The surface covered by the binder was a patch of strands and loops on a DUF427 domain-containing protein from Kitasatospora. It offered proline, valine and aromatic side chains to pack against, along with an arginine and a glutamate on a helix. The binder was a nanobody, numbered here sequentially along its chain. Every structure and outcome below came from computational prediction, and none was measured.

Target sequence: MADQRADHGTRPGAAPDLSAAGSVHHINAGILVEPGRGRIVVRAGDTVLADSQRPIVVLEGRYPVRYYIPPEDVRRELLAPSWESTYCPYKGNAVHYALASHGEGGSIAWSYPVPLSGMEALTGLIAFYQERVDIDVEPSD

Starting nanobody: QVQLVESGGGLVQAGGSLRLSCAASGSISRFILIGWYRQAPGKQRELVAAILISGYIYYADSVKGRFTLSRDNAKNTVYLQMNSLKPEDTAVYYCNVESPYNYWGQGTQVTVSS

The predicted pose of the binder on its target:
Amino acid sequence: MADQRADHGTRPGAAPDLSAAGSVHHINAGILVEPGRGRIVVRAGDTVLADSQRPIVVLEGRYPVRYYIPPEDVRRELLAPSWESTYCPYKGNAVHYALASHGEGGSIAWSYPVPLSGMEALTGLIAFYQERVDIDVEPSD
Amino acid sequence: QVQLVESGGGLVQAGGSLRLSCAASGSISRFILIGWYRQAPGKQRELVAAILISGYIYYADSVKGRFTLSRDNAKNTVYLQMNSLKPEDTAVYYCNVESPYNYWGQGTQVTVSS
């Protein structure tokens, strides 16, 4: 069941252990929410945007694995609000962020400030578009 | 730097109404979220109502239909109209703006007597 898609330094196929996860939930669309195992470093070019050892991992069937990072582990001074808004019928209304240095550049990140019922573990966490930033996943021991 | 000033709190009888105001001062061109939290003695701070940058307005289940959040865009001010107040609405109410850091006011006390 559930594998961890290989990113830099991560072996594929590891099943998540949900037995110890307090607030992790399964929901109707087969979305799996679990505490991450390892270190996530997010970069834009040479600049580190986030460095966290406590991401929440979200697995949604056909979508890429997403890493939700506590805002305390994100260099939020490097981000600015973006006008982009999206809605997920399972997670709710997403707000978006762009790089502050690029002014009105496109969004590189999003969060759910008021997630729908069942997704409370994601409240205020920040996820980055993997195709727009560099995300390195390092396994924890 | 953003400063938030709340006003409009006070003592009111159950079933009554209050209107809270939150004026943001300082330079803020965009926000992620602006709204109201509350904290009763011995309880965790909870989100009461908020408007997101998209225009979506959230209400906690406990206040839906009784509280109305509105914004005067020209004045960077949000209002929380609180109708049909109950003793369990008694709390310190805090204005909050995220952009993307969280900024908080000092709070305004709302007390609803039986």
């Amino acid at each position: 069941m559930a594998d961890q898609r290989a990113d830099h330094g991560t072996r594929p196929g590891a099943a998540p252990d949900l037995s110890a996860a307090g607030s992790v939930h399964h929901i109707n669309a087969g979305i799996l929410v679990e505490p991450g195992r390892g270190r996530i470093v997010v970069r834009a070019g040479d600049t580190v945007l986030a460095d966290s050892q406590r991401p929440i991992v979200v697995l949604e069937g056909r979508y890429p694995v997403r890493y939700y990072i506590p805002p305390e582990d994100v260099r939020r001074e490097l981000l600015a609000p973006s006008w982009e808004s999206t809605y997920c019928p399972y997670k709710g209304n997403a707000v978006h962020y762009a790089l502050a240095s690029h002014g009105e550049g496109g969004s590189i990140a999003w969060s759910y400030p008021v997630p729908l019922s069942g997704m409370e573990a994601l409240t205020g966490l920040i996820a980055f578009y993997q195709e727009r930033v560099d995300i390195d996943v390092e396994p924890s021991d | 730097q953003v400063q938030l000033v709340e006003s409009g709190g006070g003592l009111v009888q159950a079933g009554g109404s209050l209107r809270l105001s939150c004026a943001a001062s300082g330079s803020i061109s965009r926000f992620i979220l602006i709204g109201w939290y509350r904290q009763a003695p011995g309880k965790q701070r909870e989100l009461v109502a908020a408007i997101l940058i998209s225009g979506y307005i959230y209400y906690a289940d406990s206040v839906k239909g009784r509280f109305t959040l509105s914004r005067d865009n020209a004045k960077n001010t949000v209002y929380l109209q609180m109708n049909s107040l109950k003793p369990e609405d008694t709390a310190v109410y805090y204005c909050n703006v995220e952009s993307p850091y969280n900024y908080w006011g000092q709070g305004t006390q709302v007390t609803v007597s039986s």

In the starting model, the binder's CDR1 loop met target Pro81, Trp83, Val95 and Tyr97. CDR2 covered target Trp83, Asn93, Val95, Pro113 and Val114, while CDR3 reached Arg76, Glu77, Leu79 and Tyr97. Each mutant carried substitutions in the binder and was compared with the parent, the best design up to that point.

## Mutant 1

When Arg30Leu and Phe31Tyr were introduced into CDR1, predicted binding weakened. Arg30 had hydrogen-bonded to the backbone of target Pro81 and packed against Pro81 and Trp83, whereas Phe31 only grazed Pro81. The mutant could not be placed reliably. Leucine's side chain cannot hydrogen-bond, a possible cause, although the substitutions were not tested separately.

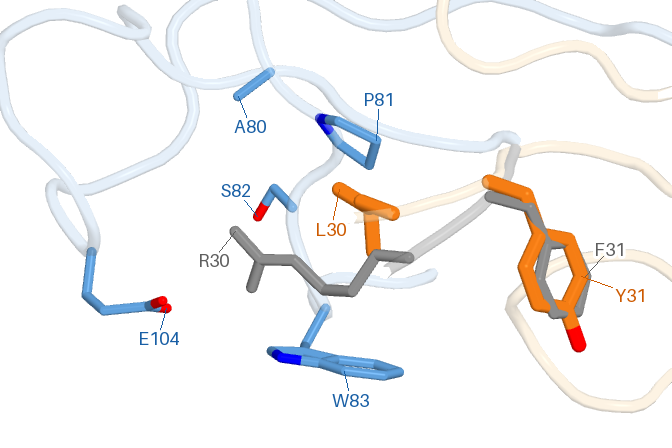
Arg30Leu and Phe31Tyr overlaid on the parent's pose near target Pro81 and Trp83, with old side chains gray, new ones orange and target residues blue. Each close-up shows one of several predicted models, with close polar atoms joined by dashes; the text goes by what most predictions agree on, which may be fewer bonds.

## Mutant 2

The Ile32His, Ser99Asp and Asn102Thr mutant was predicted to be less able to bind. Ile32 had rested on target Pro81, Val95 and Tyr97, while the two CDR3 residues made only glancing contact. No dependable pose emerged, perhaps because polar histidine suited that largely nonpolar patch poorly.

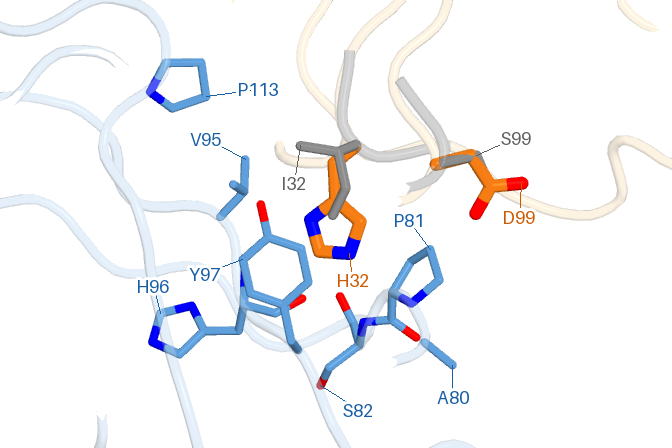
Ile32His and Ser99Asp overlaid on the parent's pose near target Pro81, Val95 and Tyr97.

## Mutant 3

Together, Ile53Leu and Tyr101Asp raised predicted affinity. In CDR2, Leu53 kept isoleucine's contact with target Trp83 but lost Val95. In CDR3, Tyr101 had packed against target Arg76 and Glu77 and hydrogen-bonded to the latter; Asp101 instead formed a salt bridge with Arg76. That charge pairing may have outweighed the lost contacts. Both substitutions were carried forward.

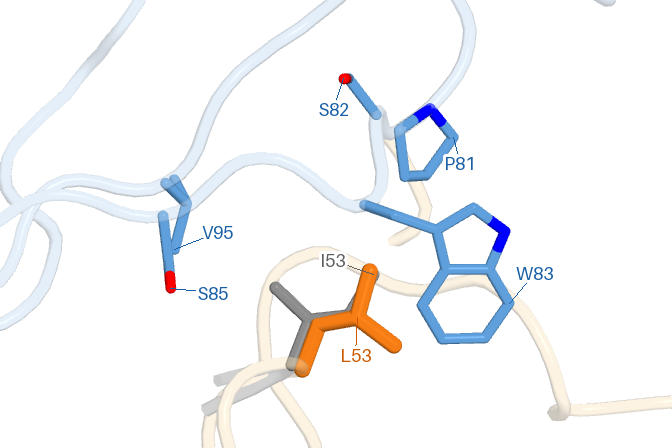
Ile53Leu beside target Trp83 and Val95.

## Mutant 4

Against the new parent, Ser29Val, Ile32Leu and Pro100Tyr were judged far worse for predicted binding. Ser29 had brushed target Trp83, Ile32 had covered the Val95 patch, and Pro100 had nestled against target Arg76, Leu79 and Tyr97. The modelled pose was uncertain. Tyrosine may have been too bulky for the site that held compact proline.

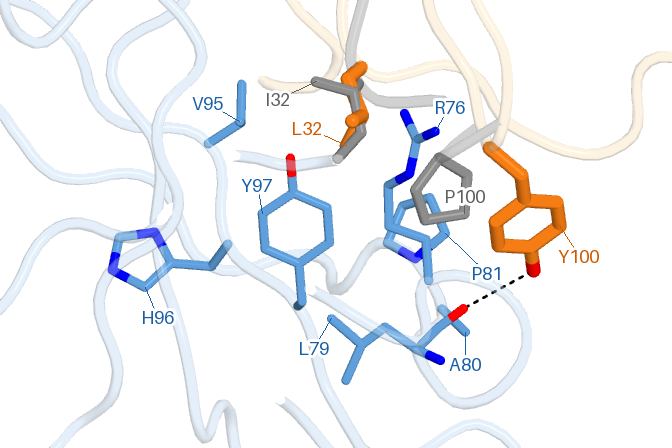
Ile32Leu and Pro100Tyr near target Arg76, Leu79, Val95 and Tyr97.

## Mutant 5

Taken together, Phe31Ile and Leu33Met appeared to disfavor binding strongly in the model, which gave no reliable pose. These CDR1 residues had only skimmed target Pro81 and Pro113, respectively, so the contacts did not explain the loss. They may have helped shape the loop.

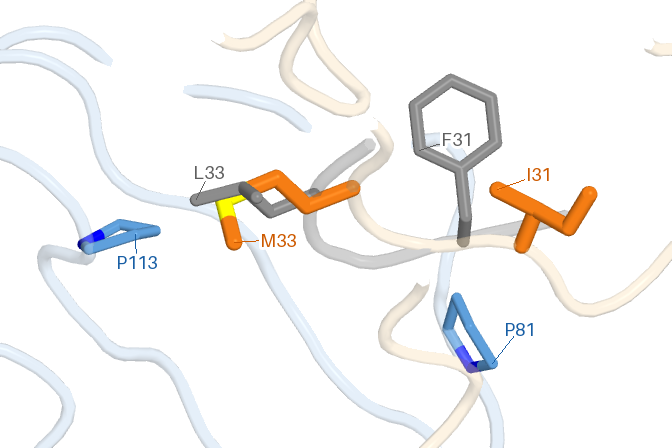
Phe31Ile and Leu33Met overlaid on the parent's pose near target Pro81 and Pro113.

## Mutant 6

With Arg30Lys and Asn102Asp, predicted binding suffered badly. Asn102 had lain just within reach of target Arg76, and Arg30 had engaged Pro81 and Trp83. The mutant's placement was unresolved. Lysine keeps the positive charge but lacks arginine's flat guanidinium group, which may have mattered for packing and hydrogen bonding.

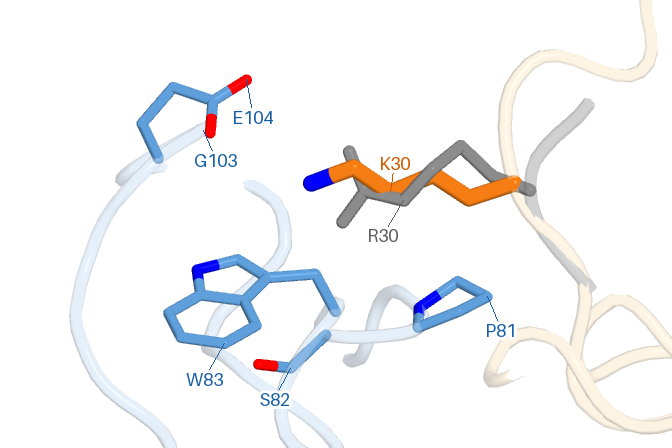
Arg30Lys near target Pro81 and Trp83.

## Mutant 7

Introducing Ser29Thr, Leu52Phe and Tyr58Pro greatly weakened predicted binding and left the pose in doubt. Ser29 had been peripheral, but in CDR2, Leu52 had packed against target Val95 and Pro113, and Tyr58 against Val114. Phenylalanine could have crowded its site, or proline could have distorted the binder's backbone.

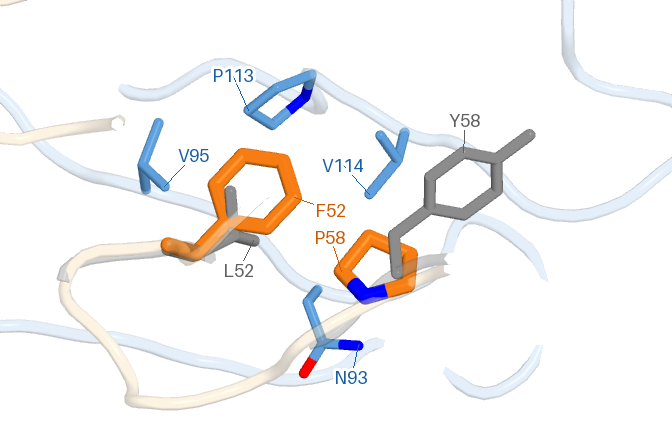
Leu52Phe and Tyr58Pro overlaid on the parent's pose near target Val95, Pro113 and Val114.

## Mutant 8

The Ile32Leu and Leu53Ser mutant was predicted to be better able to bind, and became the parent. Leu32 preserved the packing against target Pro81, Val95 and Tyr97. Ser53 gave up Trp83 and only grazed Val95, and binder Arg30 stopped packing on Pro81, so the contacts did not account for the gain. Leu32's acceptance here suggested that another substitution had harmed mutant 4.

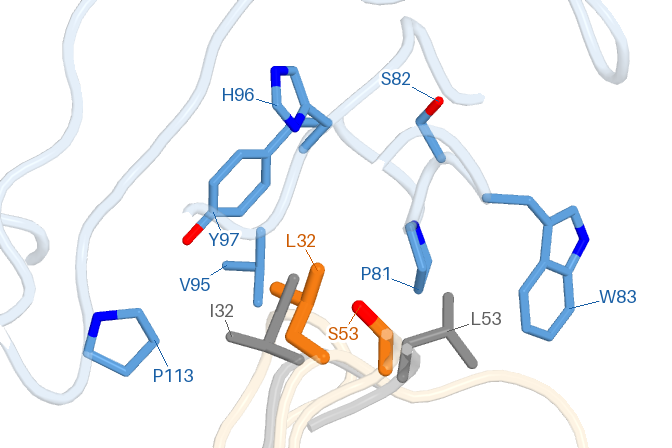
Ile32Leu and Leu53Ser near target Pro81, Trp83, Val95 and Tyr97.

## Mutant 9

Glu98Tyr, in CDR3, was an affinity-enhancing change in the model. Glutamate had scarcely reached target Tyr97, whereas tyrosine both packed against it and hydrogen-bonded to it. Binder Arg30 also regained its packing on Pro81. As the only substitution, Glu98Tyr earned the credit, probably because a ring bearing a hydroxyl complemented its partner's chemistry. It was kept.

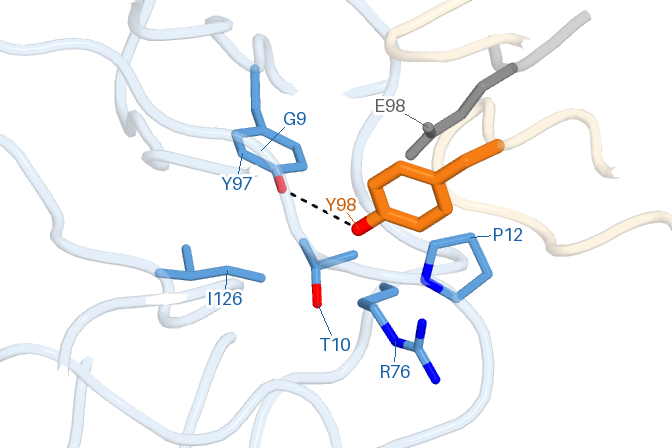
Glu98Tyr beside target Arg76, Tyr97 and Ile126.

## Mutant 10

Compared with the parent, the Arg30Tyr and Leu52Gln mutant was judged to have far worse predicted binding. No trustworthy pose replaced the contacts of Arg30 with target Pro81 and Trp83, or of Leu52 with Val95 and Pro113. Burying glutamine's polar amide against those nonpolar residues could have been costly, as could losing the arginine.

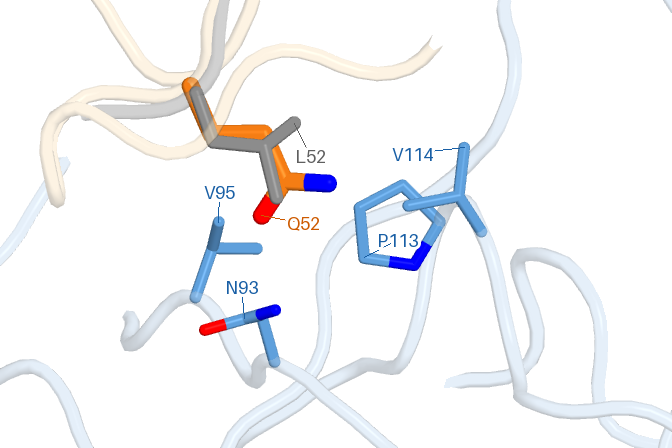
Leu52Gln overlaid on the parent's pose near target Val95 and Pro113.

## Mutant 11

As a group, Leu52Phe, Pro100Asn and Asn102Arg appeared highly unfavorable for predicted binding, and the complex could not be modelled with confidence. Leu52 had covered target Val95 and Pro113, and Pro100 had fitted against Arg76, Leu79, Ala80 and Tyr97. Besides disturbing both sites, the mutant may have suffered repulsion between binder Arg102 and target Arg76.

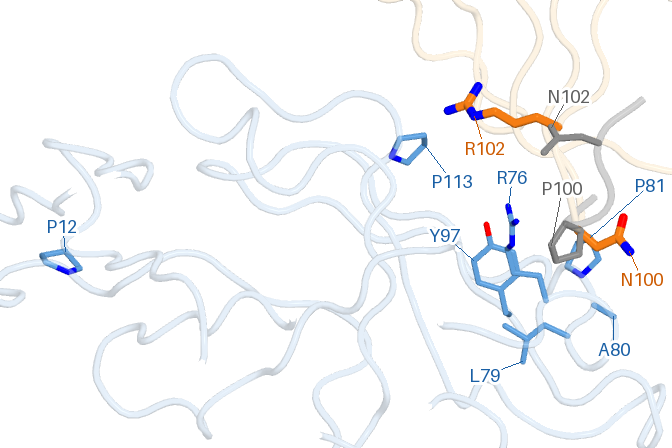
Pro100Asn and Asn102Arg near target Arg76, Leu79 and Tyr97.

## Mutant 12

With Tyr58Phe, Asp101Arg and Asn102Asp, predicted binding improved, and all three were retained. Phe58 still packed against target Val114, so the hydroxyl seemed dispensable. Asp101 had by then lost steady contact with the target, and Arg101 merely brushed Glu77. Asp102 turned asparagine's faint contact with target Arg76 into a salt bridge, the likeliest source of the gain. This also cast suspicion on Arg30Lys in mutant 6.

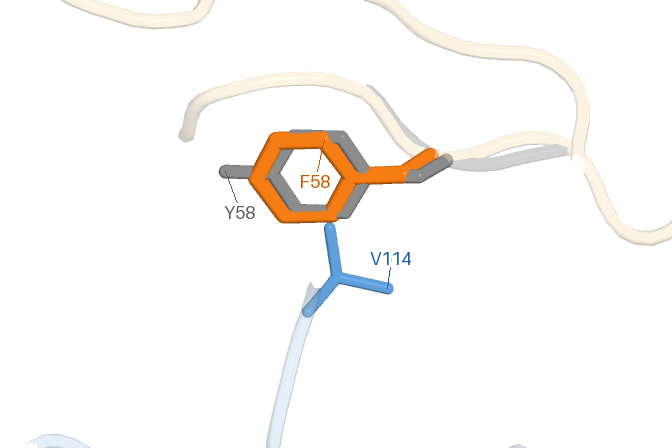
Tyr58Phe beside target Val114.

## Mutant 13

When Leu32Asn and Ser53Ile entered the parent, predicted binding weakened sharply. Asn32 kept leucine's partners and added a hydrogen bond to the backbone of target His96. Ile53 traded serine's light touch on target Ser85 and Val95 for packing on Trp83, which binder Arg30 also gained. More contact therefore did not mean a better prediction; stripping water from asparagine may have cost more than its bond returned.

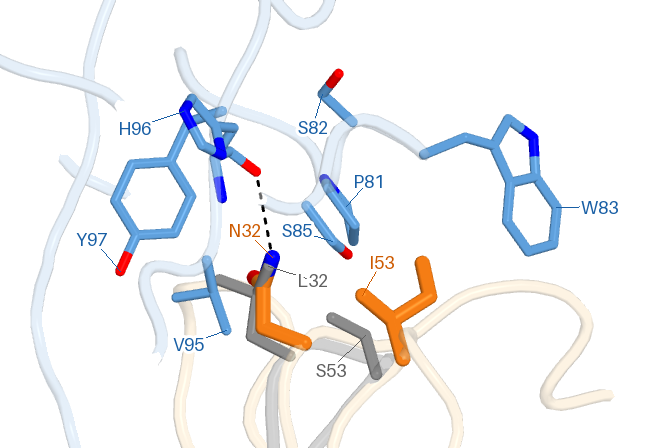
Leu32Asn and Ser53Ile near target Trp83, Val95 and His96.

## Mutant 14

The Leu52Tyr and Asp102Trp mutant was predicted to be much less able to bind, and had no credible pose. Tryptophan could not replace aspartate's salt bridge to target Arg76, and tyrosine may have overfilled leucine's place against Val95 and Pro113. Either could explain the result.

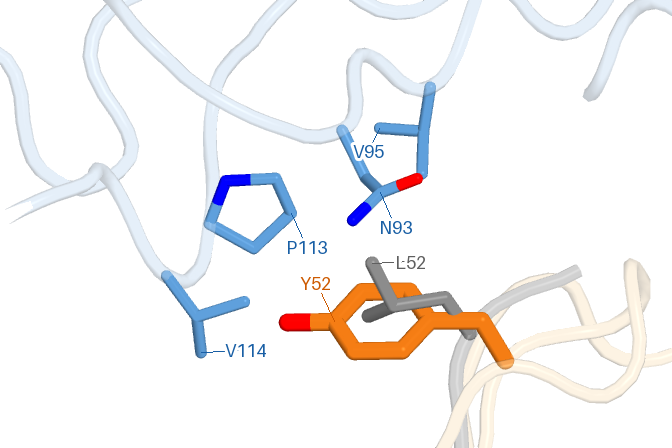
Leu52Tyr overlaid on the parent's pose near target Val95 and Pro113.

## Mutant 15

Combined, Phe31Leu and Tyr98Asn greatly reduced predicted affinity and left the binder's position uncertain. Phe31 had hardly contacted target Pro81, but Tyr98 had packed against and hydrogen-bonded to target Tyr97. Asparagine, shorter and lacking a ring, probably could not do both.

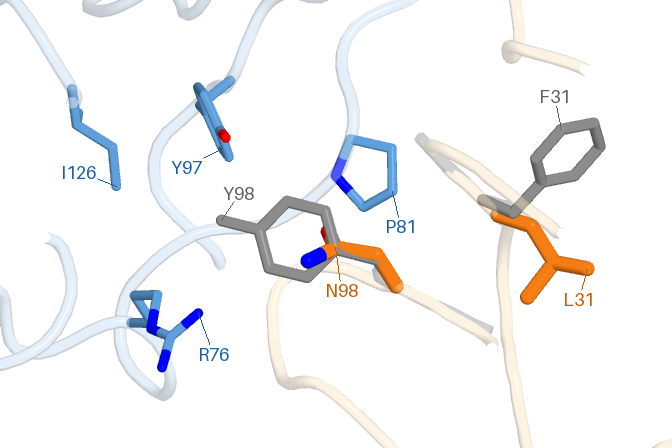
Phe31Leu and Tyr98Asn near target Pro81 and Tyr97.

## Mutant 16

Ser53Met was judged worse than the parent for predicted binding. Where serine had grazed target Ser85 and Val95, methionine packed against Pro81 and Trp83, but the neighboring binder residue Leu52 lost its contact with Val95. This isolated substitution suggested that extra bulk at position 53 could unsettle more useful packing nearby.

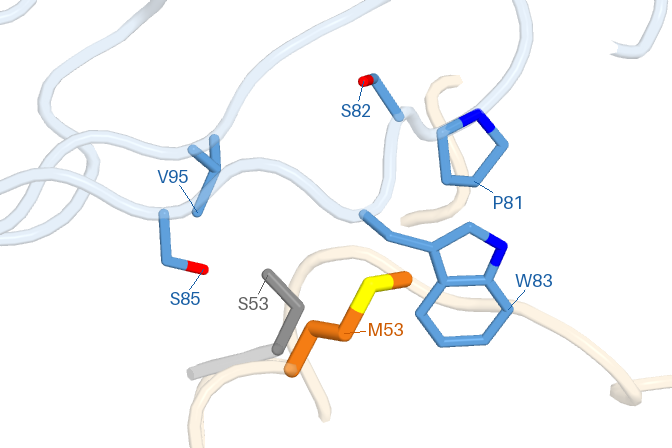
Ser53Met near target Pro81, Trp83 and Val95.

## Mutant 17

Tyr56Leu, Phe58Tyr and Pro100Trp together appeared to disfavor binding strongly in the prediction, which settled on no clear pose. Tyr56 had rested on target Asn93 and Phe58 on Val114. Pro100 had packed closely and made a backbone hydrogen bond to target Arg76. Since earlier parents had accommodated Tyr58, the lost ring at 56 and the bulky tryptophan were likelier causes.

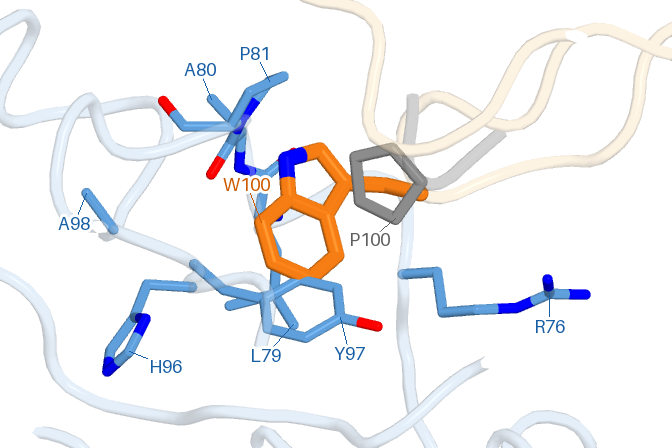
Pro100Trp overlaid on the parent's pose near target Arg76, Leu79 and Tyr97.

## Mutant 18

With Leu33Phe, Ser53Arg and Pro100Val, predicted binding suffered heavily, and the pose was again unreliable. Leu33 had by then packed against target Pro113, and Ser53 had lightly touched Ser85 and Val95; larger residues may have crowded both sites. Valine, though compact, lacks the ring with which Pro100 may have held CDR3 against target Arg76.

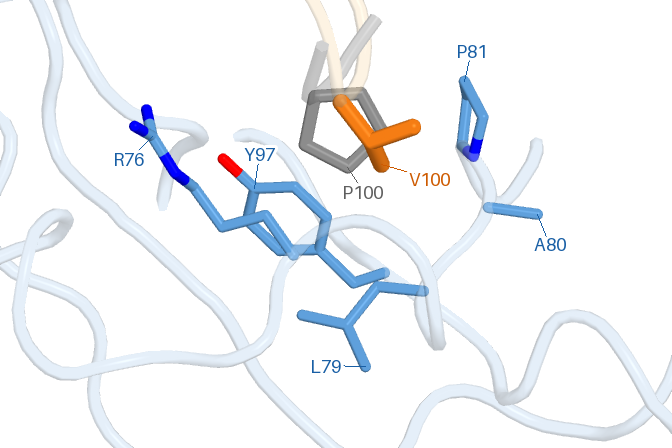
Pro100Val near target Arg76, Leu79, Ala80 and Tyr97.

## The design and its target

The best design overall was mutant 12, which had a confidently modelled interface and was predicted to bind far better than the starting nanobody. Its net substitutions were Ile32Leu, Ile53Ser, Tyr58Phe, Glu98Tyr, Tyr101Arg and Asn102Asp.

Final nanobody: QVQLVESGGGLVQAGGSLRLSCAASGSISRFLLIGWYRQAPGKQRELVAAILSSGYIFYADSVKGRFTLSRDNAKNTVYLQMNSLKPEDTAVYYCNVYSPRDYWGQGTQVTVSS

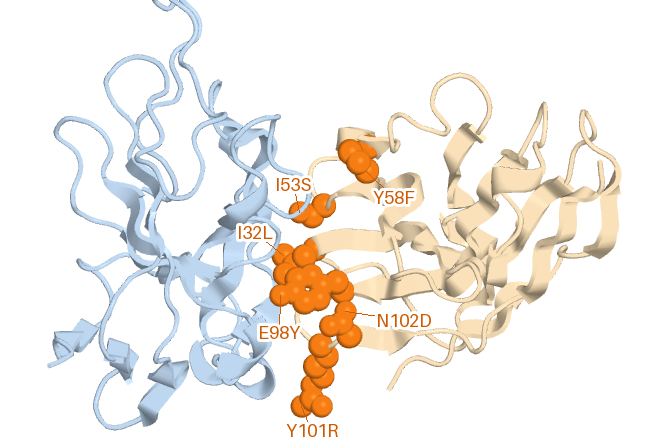
The whole final complex, with the target pale blue, the binder pale orange and side chains that differ from the start shown as orange spheres.

The predictions favored medium-sized aliphatic side chains at the center of the interface: binder Leu32 against target Pro81, Val95 and Tyr97, Leu52 against Val95 and Pro113, and Leu33 against Pro113. Around them, they favored arginine at binder position 30 for the backbone of target Pro81, and aromatic rings at 56 and 58 for target Asn93 and Val114. In CDR3, they favored tyrosine at 98 for target Tyr97, proline at 100 against Arg76, Leu79, Ala80 and Tyr97, and an aspartate able to pair with Arg76, finally at 102.

The predictions argued against polar residues at binder position 32, aromatic or polar ones at 52, renewed bulk at 53, and replacing Arg30, Pro100 or even the lightly engaged Phe31. Only Glu98Tyr and Ser53Met were tested alone, so the remaining preferences were inferences from combined substitutions.